# Mutating a nanobody against a bacterial monooxygenase

The target is a bacterial antibiotic biosynthesis monooxygenase. The site is a strand running from Leu88 to Arg94 in its sequence, along with the helix just before it.

Target: MTEPRLVIWVEFTLQPGTREQFLDSVKRNAASSVQGEPGCRRFDVMVPQDGEDTVNLYEIYDDEAAFQAHLQTPHFAKFKSTVTEMILDQKIARLNVWENV

Starting nanobody: QVQLVESGGGLVQAGGSLRLSCGASGTSSLIDIMGWYRQASGKQRELVASITDDGIINYADSVKGRFTISRDNAKNTVYLQMNSLKPEDTAVYYCKAELSLGSTEYMYWGQGTQVTVSS

A model of the two together, with the target as the first chain:
């Protein structure tokens, strides 16, 4: 049985009126992560169908070390510095893949 | 949902003092890390001071010896005593709270309180 991948689920609650600017920044971070990090398998940027001022991320890494490497990248640092003022609340959950169908 | 309410900002002359407070509501859990950040006009938000639930404190170099952070764990409230204030301390001061519940991490920001230090 292969080792389960690490899922990072992120929920952002944003300052009103900042979601489009936030999405522009996070999609660049997402693209750089998938293209430039060998341990980043997936990085989806999502919005709730009926939500306002929220963004969700679905990220898959090989393991915790791969996620820690992501946090040390220049593109993550640039993303974080750009968006910090837009964030009201953030939730980060760690999950293991239970079933990969 | 945790909510942070800052108070104690205002206008003060250089050399004066202010005390900031930030209370957290909406949780019965002890908040792991509380802290103060500030943002001057046209600048990035920067850490001023942080304190863990077990009393580990970190200060920015620019405020060491002048500012004192403390917390009341029973109230989930953090304080910043600001002495010997300088015009360069002028900023919006934001409270931040970090809470971990199992494998989930939460981060909350307050709305900010203006501190203005006049010459």
């Amino acid at each position: 049985m292969t080792e389960p991948r690490l899922v990072i689920w992120v929920e952002f609650t944003l300052q009103p009126g900042t979601r489009e600017q936030f999405l522009d920044s996070v999609k660049r971070n997402a693209a750089s992560s998938v293209q430039g990090e060998p341990g980043c398998r997936r990085f989806d940027v999502m919005v709730p169908q009926d939500g306002e001022d929220t963004v969700n991320l679905y990220e898959i890494y090989d393991d915790e070390a791969a996620f820690q490497a992501h946090l040390q990248t220049p593109h993550f640092a640039k993303f974080k510095s750009t968006v910090t003022e837009m964030i009201l609340d953030q939730k980060i959950a760690r999950l293991n893949v239970w079933e990969n169908v | 949902q945790v909510q942070l309410v800052e108070s104690g900002g205002g206008l003060v002359q250089a050399g004066g003092s202010l005390r900031l407070s930030c209370g957290a509501s909406g949780t019965s859990s002890l908040i792991d890390i509380m802290g103060w950040y500030r943002q001057a006009s046209g600048k990035q938000r920067e850490l001023v001071a942080s304190i863990t639930d077990d009393g580990i404190i970190n200060y920015a170099d620019s405020v060491k010896g002048r500012f004192t952070i403390s917390r009341d764990n029973a109230k989930n409230t953090v304080y910043l005593q600001m002495n010997s204030l300088k015009p360069e301390d002028t900023a919006v001061y934001y409270c931040k709270a970090e809470l971990s519940l199992g494998s989930t991490e939460y981060m909350y920001w307050g709305q900010g309180t203006q501190v203005t230090v006049s010459s």

The nanobody's CDR3 loop lies along that strand, pairing backbone to backbone, while its framework Gln39 hydrogen-bonds to the target's Glu85. Numbering is sequential along each chain, not by an antibody scheme. All structures and binding outcomes here come from computation, not experiment. Each mutant is built on and compared with the template, the best design so far. Mutations are always in the nanobody.

1. Should Met107 to Leu be avoided? This CDR3 methionine rests against the target's Gln90, and their backbones hydrogen-bond. Yes, predicted binding drops sharply. The mutant cannot be placed reliably on the target. Leucine is also hydrophobic, but its branched shape may fit less well than a slender, flexible methionine.

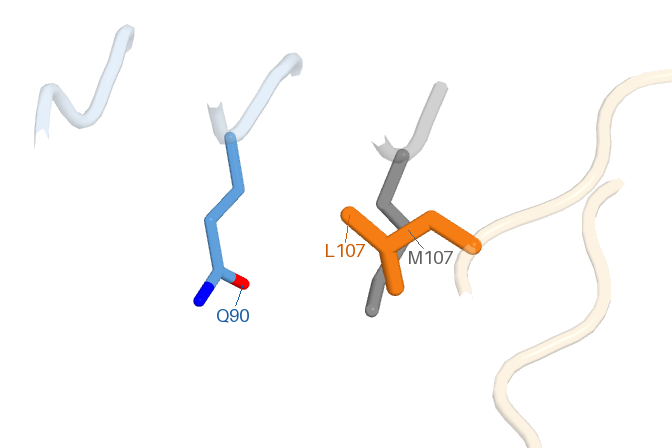
Met107 to Leu beside Gln90, with the old side chain gray, the new one orange and the target blue. Each close-up shows one of several predicted models, with close polar atoms joined by dashes; only those that persist from model to model count as bonds in the text.

2. Where does Tyr108 to His stand against the template? The tyrosine, also in CDR3, leans on the target's Asp89. The mutant is predicted to fall far behind, with no dependable binding position. Histidine's smaller, more polar ring may cover the site less well.

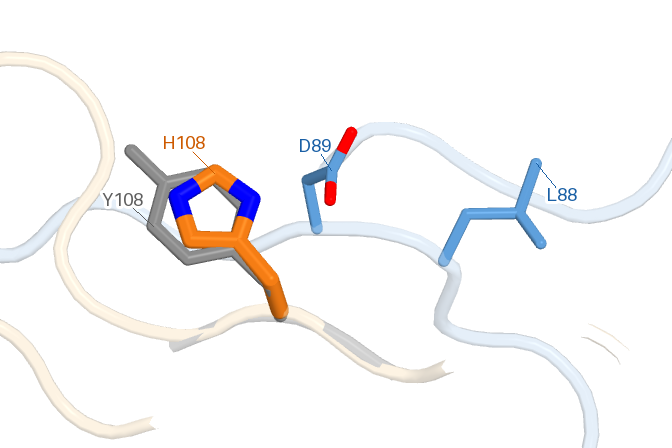
Tyr108 to His, overlaid on the template's pose near target Leu88 and Asp89.

3. What is the expected outcome of Tyr106 to Phe with Tyr108 to Phe? These rings touch the target's Lys91 and Asp89, respectively. Probably much weaker binding, and the complex becomes uncertain. Only the hydroxyls are removed, so at least one may matter in this charged neighborhood, though neither shows a hydrogen bond to the target.

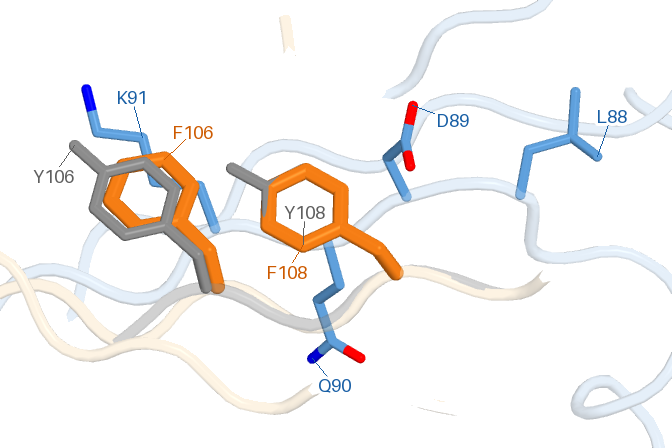
Tyr106 and Tyr108 to Phe, overlaid on the template's pose beside target Leu88 through Lys91.

4. Should Ile57 to Thr with Leu101 to Arg be avoided? Neither residue, in CDR2 and CDR3 respectively, keeps a contact with the target. No, predicted binding improves, and this mutant becomes the template. The new side chains also stay clear of the target. Both are more polar, which may suit exposed positions, but neither can be credited alone.

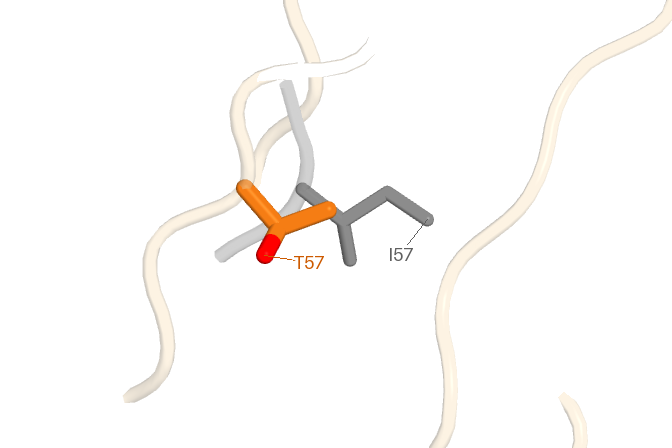
Ile57 to Thr, with no target residue close enough to draw.

5. How does Ser103 to Val with Tyr106 to Ser compare with the template? In CDR3, Ser103 hydrogen-bonds to the backbone of the target's Arg94, and Tyr106 lies against Lys91. It trails badly in the prediction, and no convincing complex forms. Valine lacks serine's hydroxyl and serine lacks tyrosine's ring, so either loss could be responsible.

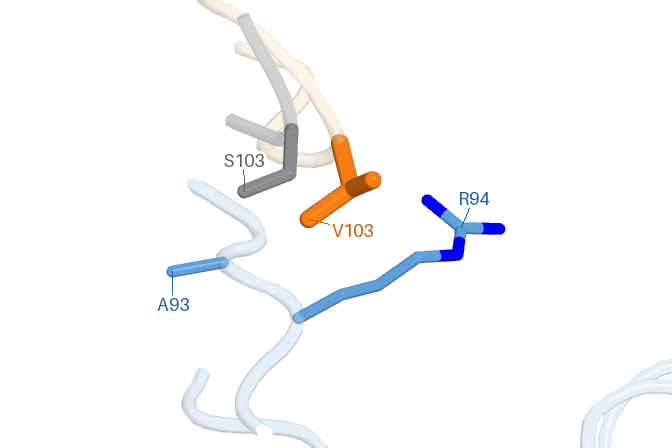
Ser103 to Val, overlaid on the template's pose near target Ala93 and Arg94.

6. What should we expect from Asp53 to Ser? This CDR2 aspartate has no lasting contact with the target. Probably improved binding, and Ser53 joins the template. The serine makes no lasting contact either, so any benefit is presumably indirect, perhaps through lost negative charge or a change in loop shape.

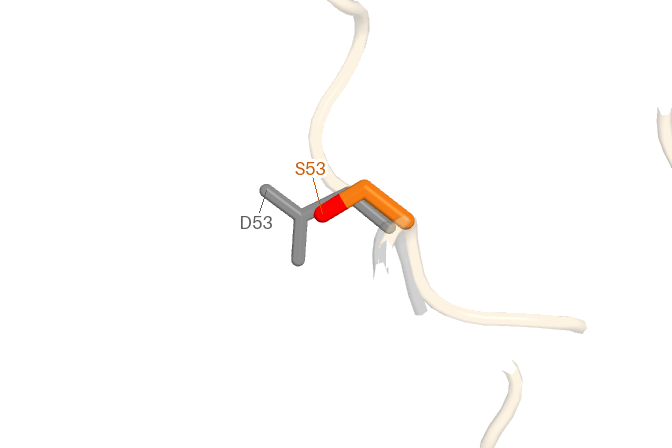
Asp53 to Ser, with no target residue in drawing range.

7. Should Ser103 to Ile with Tyr106 to Trp be avoided? The serine still bonds to the target's Arg94 backbone, and the tyrosine still meets Lys91. Yes, modelled binding falls steeply, leaving no trustworthy placement. Both replacements are bulkier and might crowd the paired strands, though their effects cannot be separated.

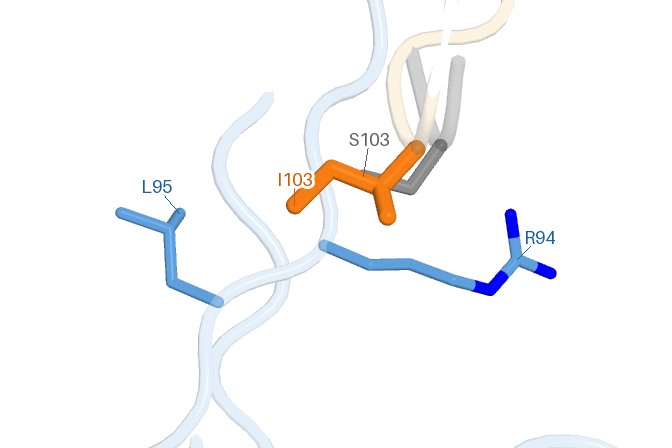
Ser103 to Ile near target Arg94 and Leu95.

8. Where does Ser103 to Thr with Tyr106 to Glu land? The same contacts with the target's Arg94 and Lys91 are in play. Far behind the template, by prediction, with its position unresolved. Threonine keeps a hydroxyl and glutamate could in principle pair with Lys91, but together they apparently cannot stand in for the small serine and broad ring.

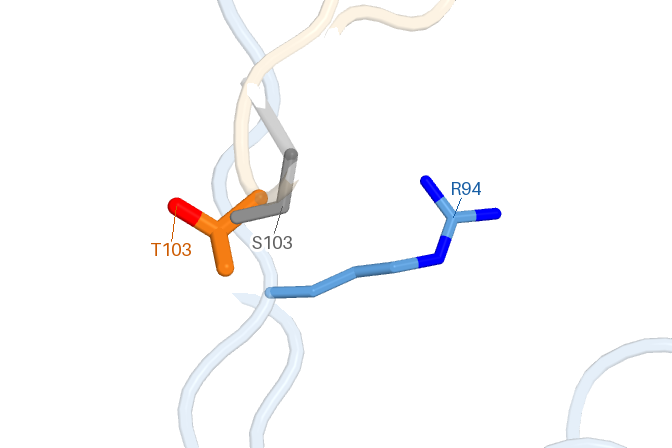
Ser103 to Thr next to target Arg94.

9. What is the likely result of Glu105 to Trp? This CDR3 glutamate forms a salt bridge with the target's Arg94 and pairs its backbone with Ile92. Predicted binding is greatly diminished, and the mutant finds no settled pose. Tryptophan can stack against arginine, but it cannot supply the opposite charge, which is probably what counts here.

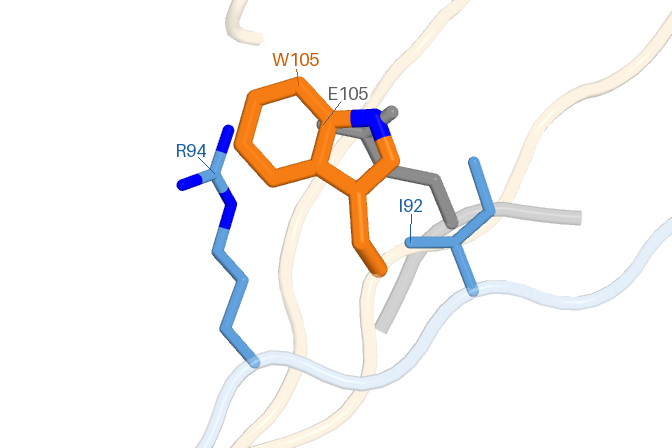
Glu105 to Trp beside target Ile92 and Arg94.

10. Should Glu105 to Phe be avoided? The template's glutamate again starts out linked to the target's Ile92 and Arg94. Yes, computed binding drops heavily, and the placement is unreliable. A smaller ring does not help, which fits the idea that the salt bridge matters, although both rings may simply be too bulky.

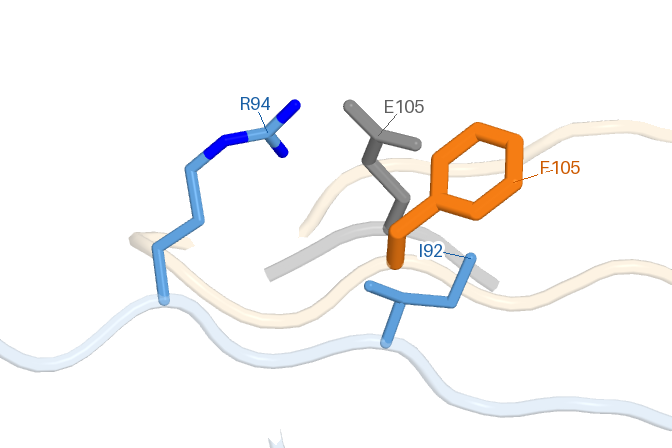
Glu105 to Phe, overlaid on the template's pose by target Ile92 and Arg94.

11. How does Thr104 to Leu rank against the template? This CDR3 threonine nestles against the target's Lys91 and Ala93. It is predicted to lag far behind, without a credible bound arrangement. Threonine is compact and its β-branched shape favors strands, whereas leucine may be too long for the space.

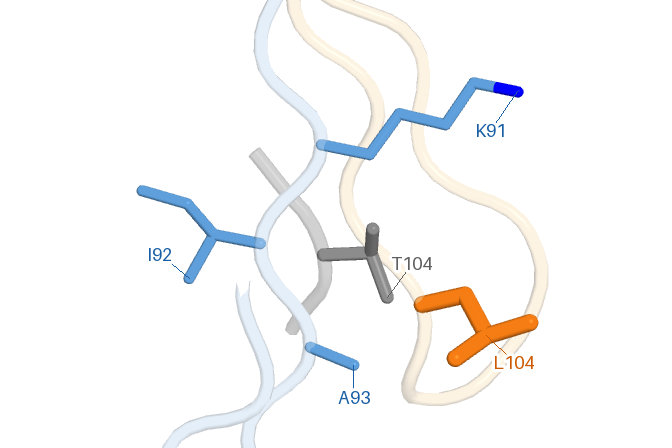
Thr104 to Leu near target Lys91, Ile92 and Ala93.

12. What is the expected outcome of Tyr106 to His? This time the ring against the target's Lys91 changes alone. Probably much weaker binding, with no clear docking position. Changing Tyr106 is therefore enough for a large predicted loss, so the earlier double mutants say little about position 103. Lysine's long side chain may need the full tyrosine to lie against.

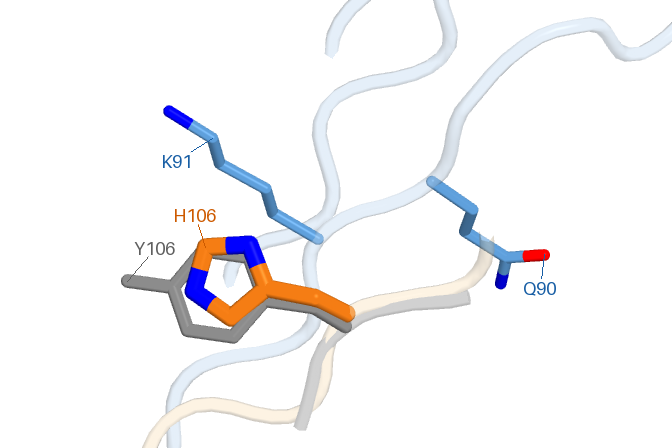
Tyr106 to His beside target Gln90 and Lys91.

13. Should Leu30 to Lys with Asn58 to Glu be avoided? These residues sit in CDR1 and CDR2, and neither consistently touches the target. No, the pair boosts predicted binding and is carried into the template. Lys30 and Glu58 do not engage the target either. Charged side chains generally suit solvent-facing sites, but the contacts do not explain the gain or show which mutation supplies it.

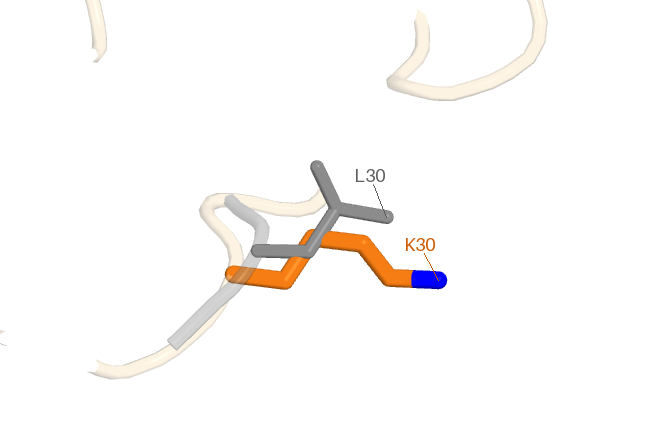
Leu30 to Lys, with no target residue near enough to show.

14. Where does Thr57 to Ile with Ser100 to Thr stand? Both positions, in CDR2 and CDR3, lack a regular target contact. It is about level in predicted binding, so the template stays. The replacements gain no contacts. Restoring Ile57 without a clear cost hints that Arg101 drove the gain in mutant 4, though Thr100 could be masking a loss.

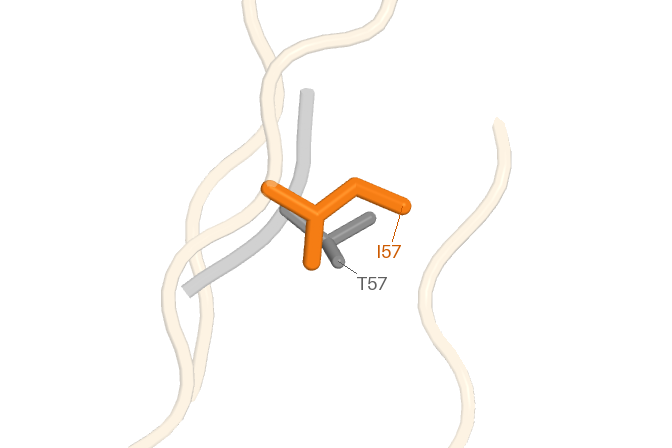
Thr57 to Ile, with no target residue close enough to appear.

15. What should we expect from Tyr106 to Pro with Tyr108 to Leu? The tyrosines cover the target's Lys91 and Asp89. Predicted binding falls a long way, and no well-defined complex emerges. Both rings are gone, and proline's constrained backbone may also distort the strand pairing.

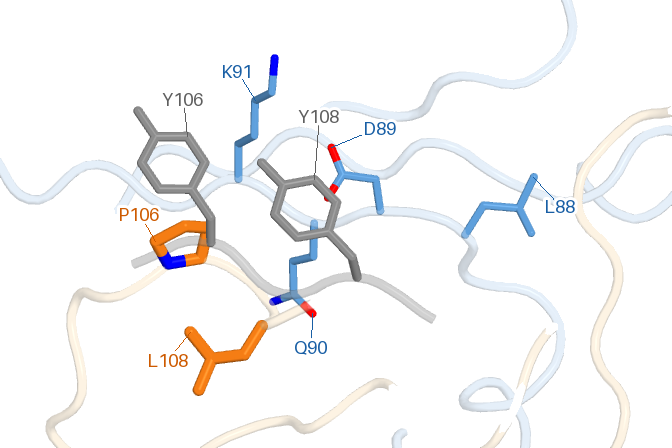
Tyr106 to Pro and Tyr108 to Leu alongside target Leu88 through Lys91.

16. Should Ser28 to Ile be avoided? This CDR1 serine makes no sustained contact with the target. Not necessarily; it is about neutral in the prediction, and the template keeps its serine. Isoleucine picks up no contact, which probably explains why it matters so little.

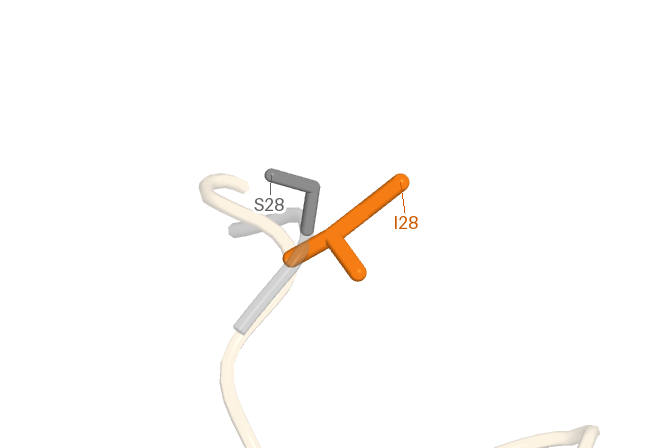
Ser28 to Ile, with no target residue within drawing distance.

The best design is mutant 13, which carries Lys30, Ser53, Thr57, Glu58 and Arg101.

Final nanobody: QVQLVESGGGLVQAGGSLRLSCGASGTSSKIDIMGWYRQASGKQRELVASITSDGITEYADSVKGRFTISRDNAKNTVYLQMNSLKPEDTAVYYCKAELSRGSTEYMYWGQGTQVTVSS

It is predicted to bind far better than the starting nanobody, although its modelled interface is only moderately certain and none of those five residues is in steady contact with the target.

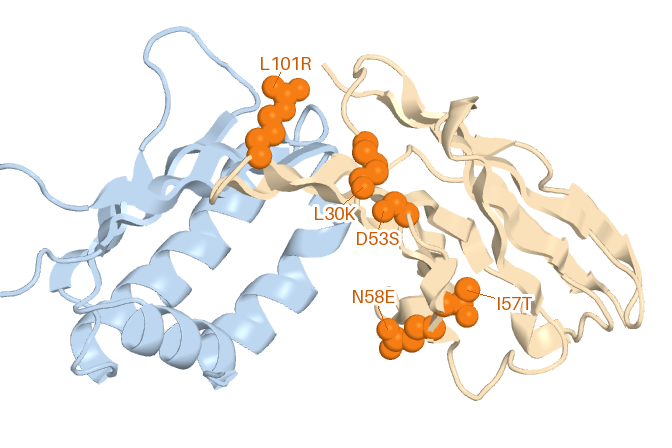
The final complex, with the target pale blue, the nanobody pale orange and the mutated side chains as orange spheres.

So what does this target want? The predictions favor a CDR3 that pairs with its strand, with the backbones of nanobody Glu105, Met107 and Trp109 bonded to target Ile92, Gln90 and Leu88. Along that stretch they favor a compact threonine at 104 against Lys91 and Ala93, a glutamate at 105 for Arg94, an unbranched methionine at 107 against Gln90, and tyrosines at 106 and 108 against Lys91 and Asp89. Ser103, next to Arg94, is the cautious choice, since it is never changed alone.

The framework completes the modelled interface, though it goes untested. Nanobody Gln39 and Gln44 hydrogen-bond to target Glu85 and Ser81, Arg45 rests against Thr84 and Glu85, and Trp109 covers Thr84 and Ile87.

The predictions argue against rings at 105, leucine at 104 or 107, and replacing the two tyrosines, even conservatively. The computed gains all come from polar or charged substitutions at positions outside the contact surface.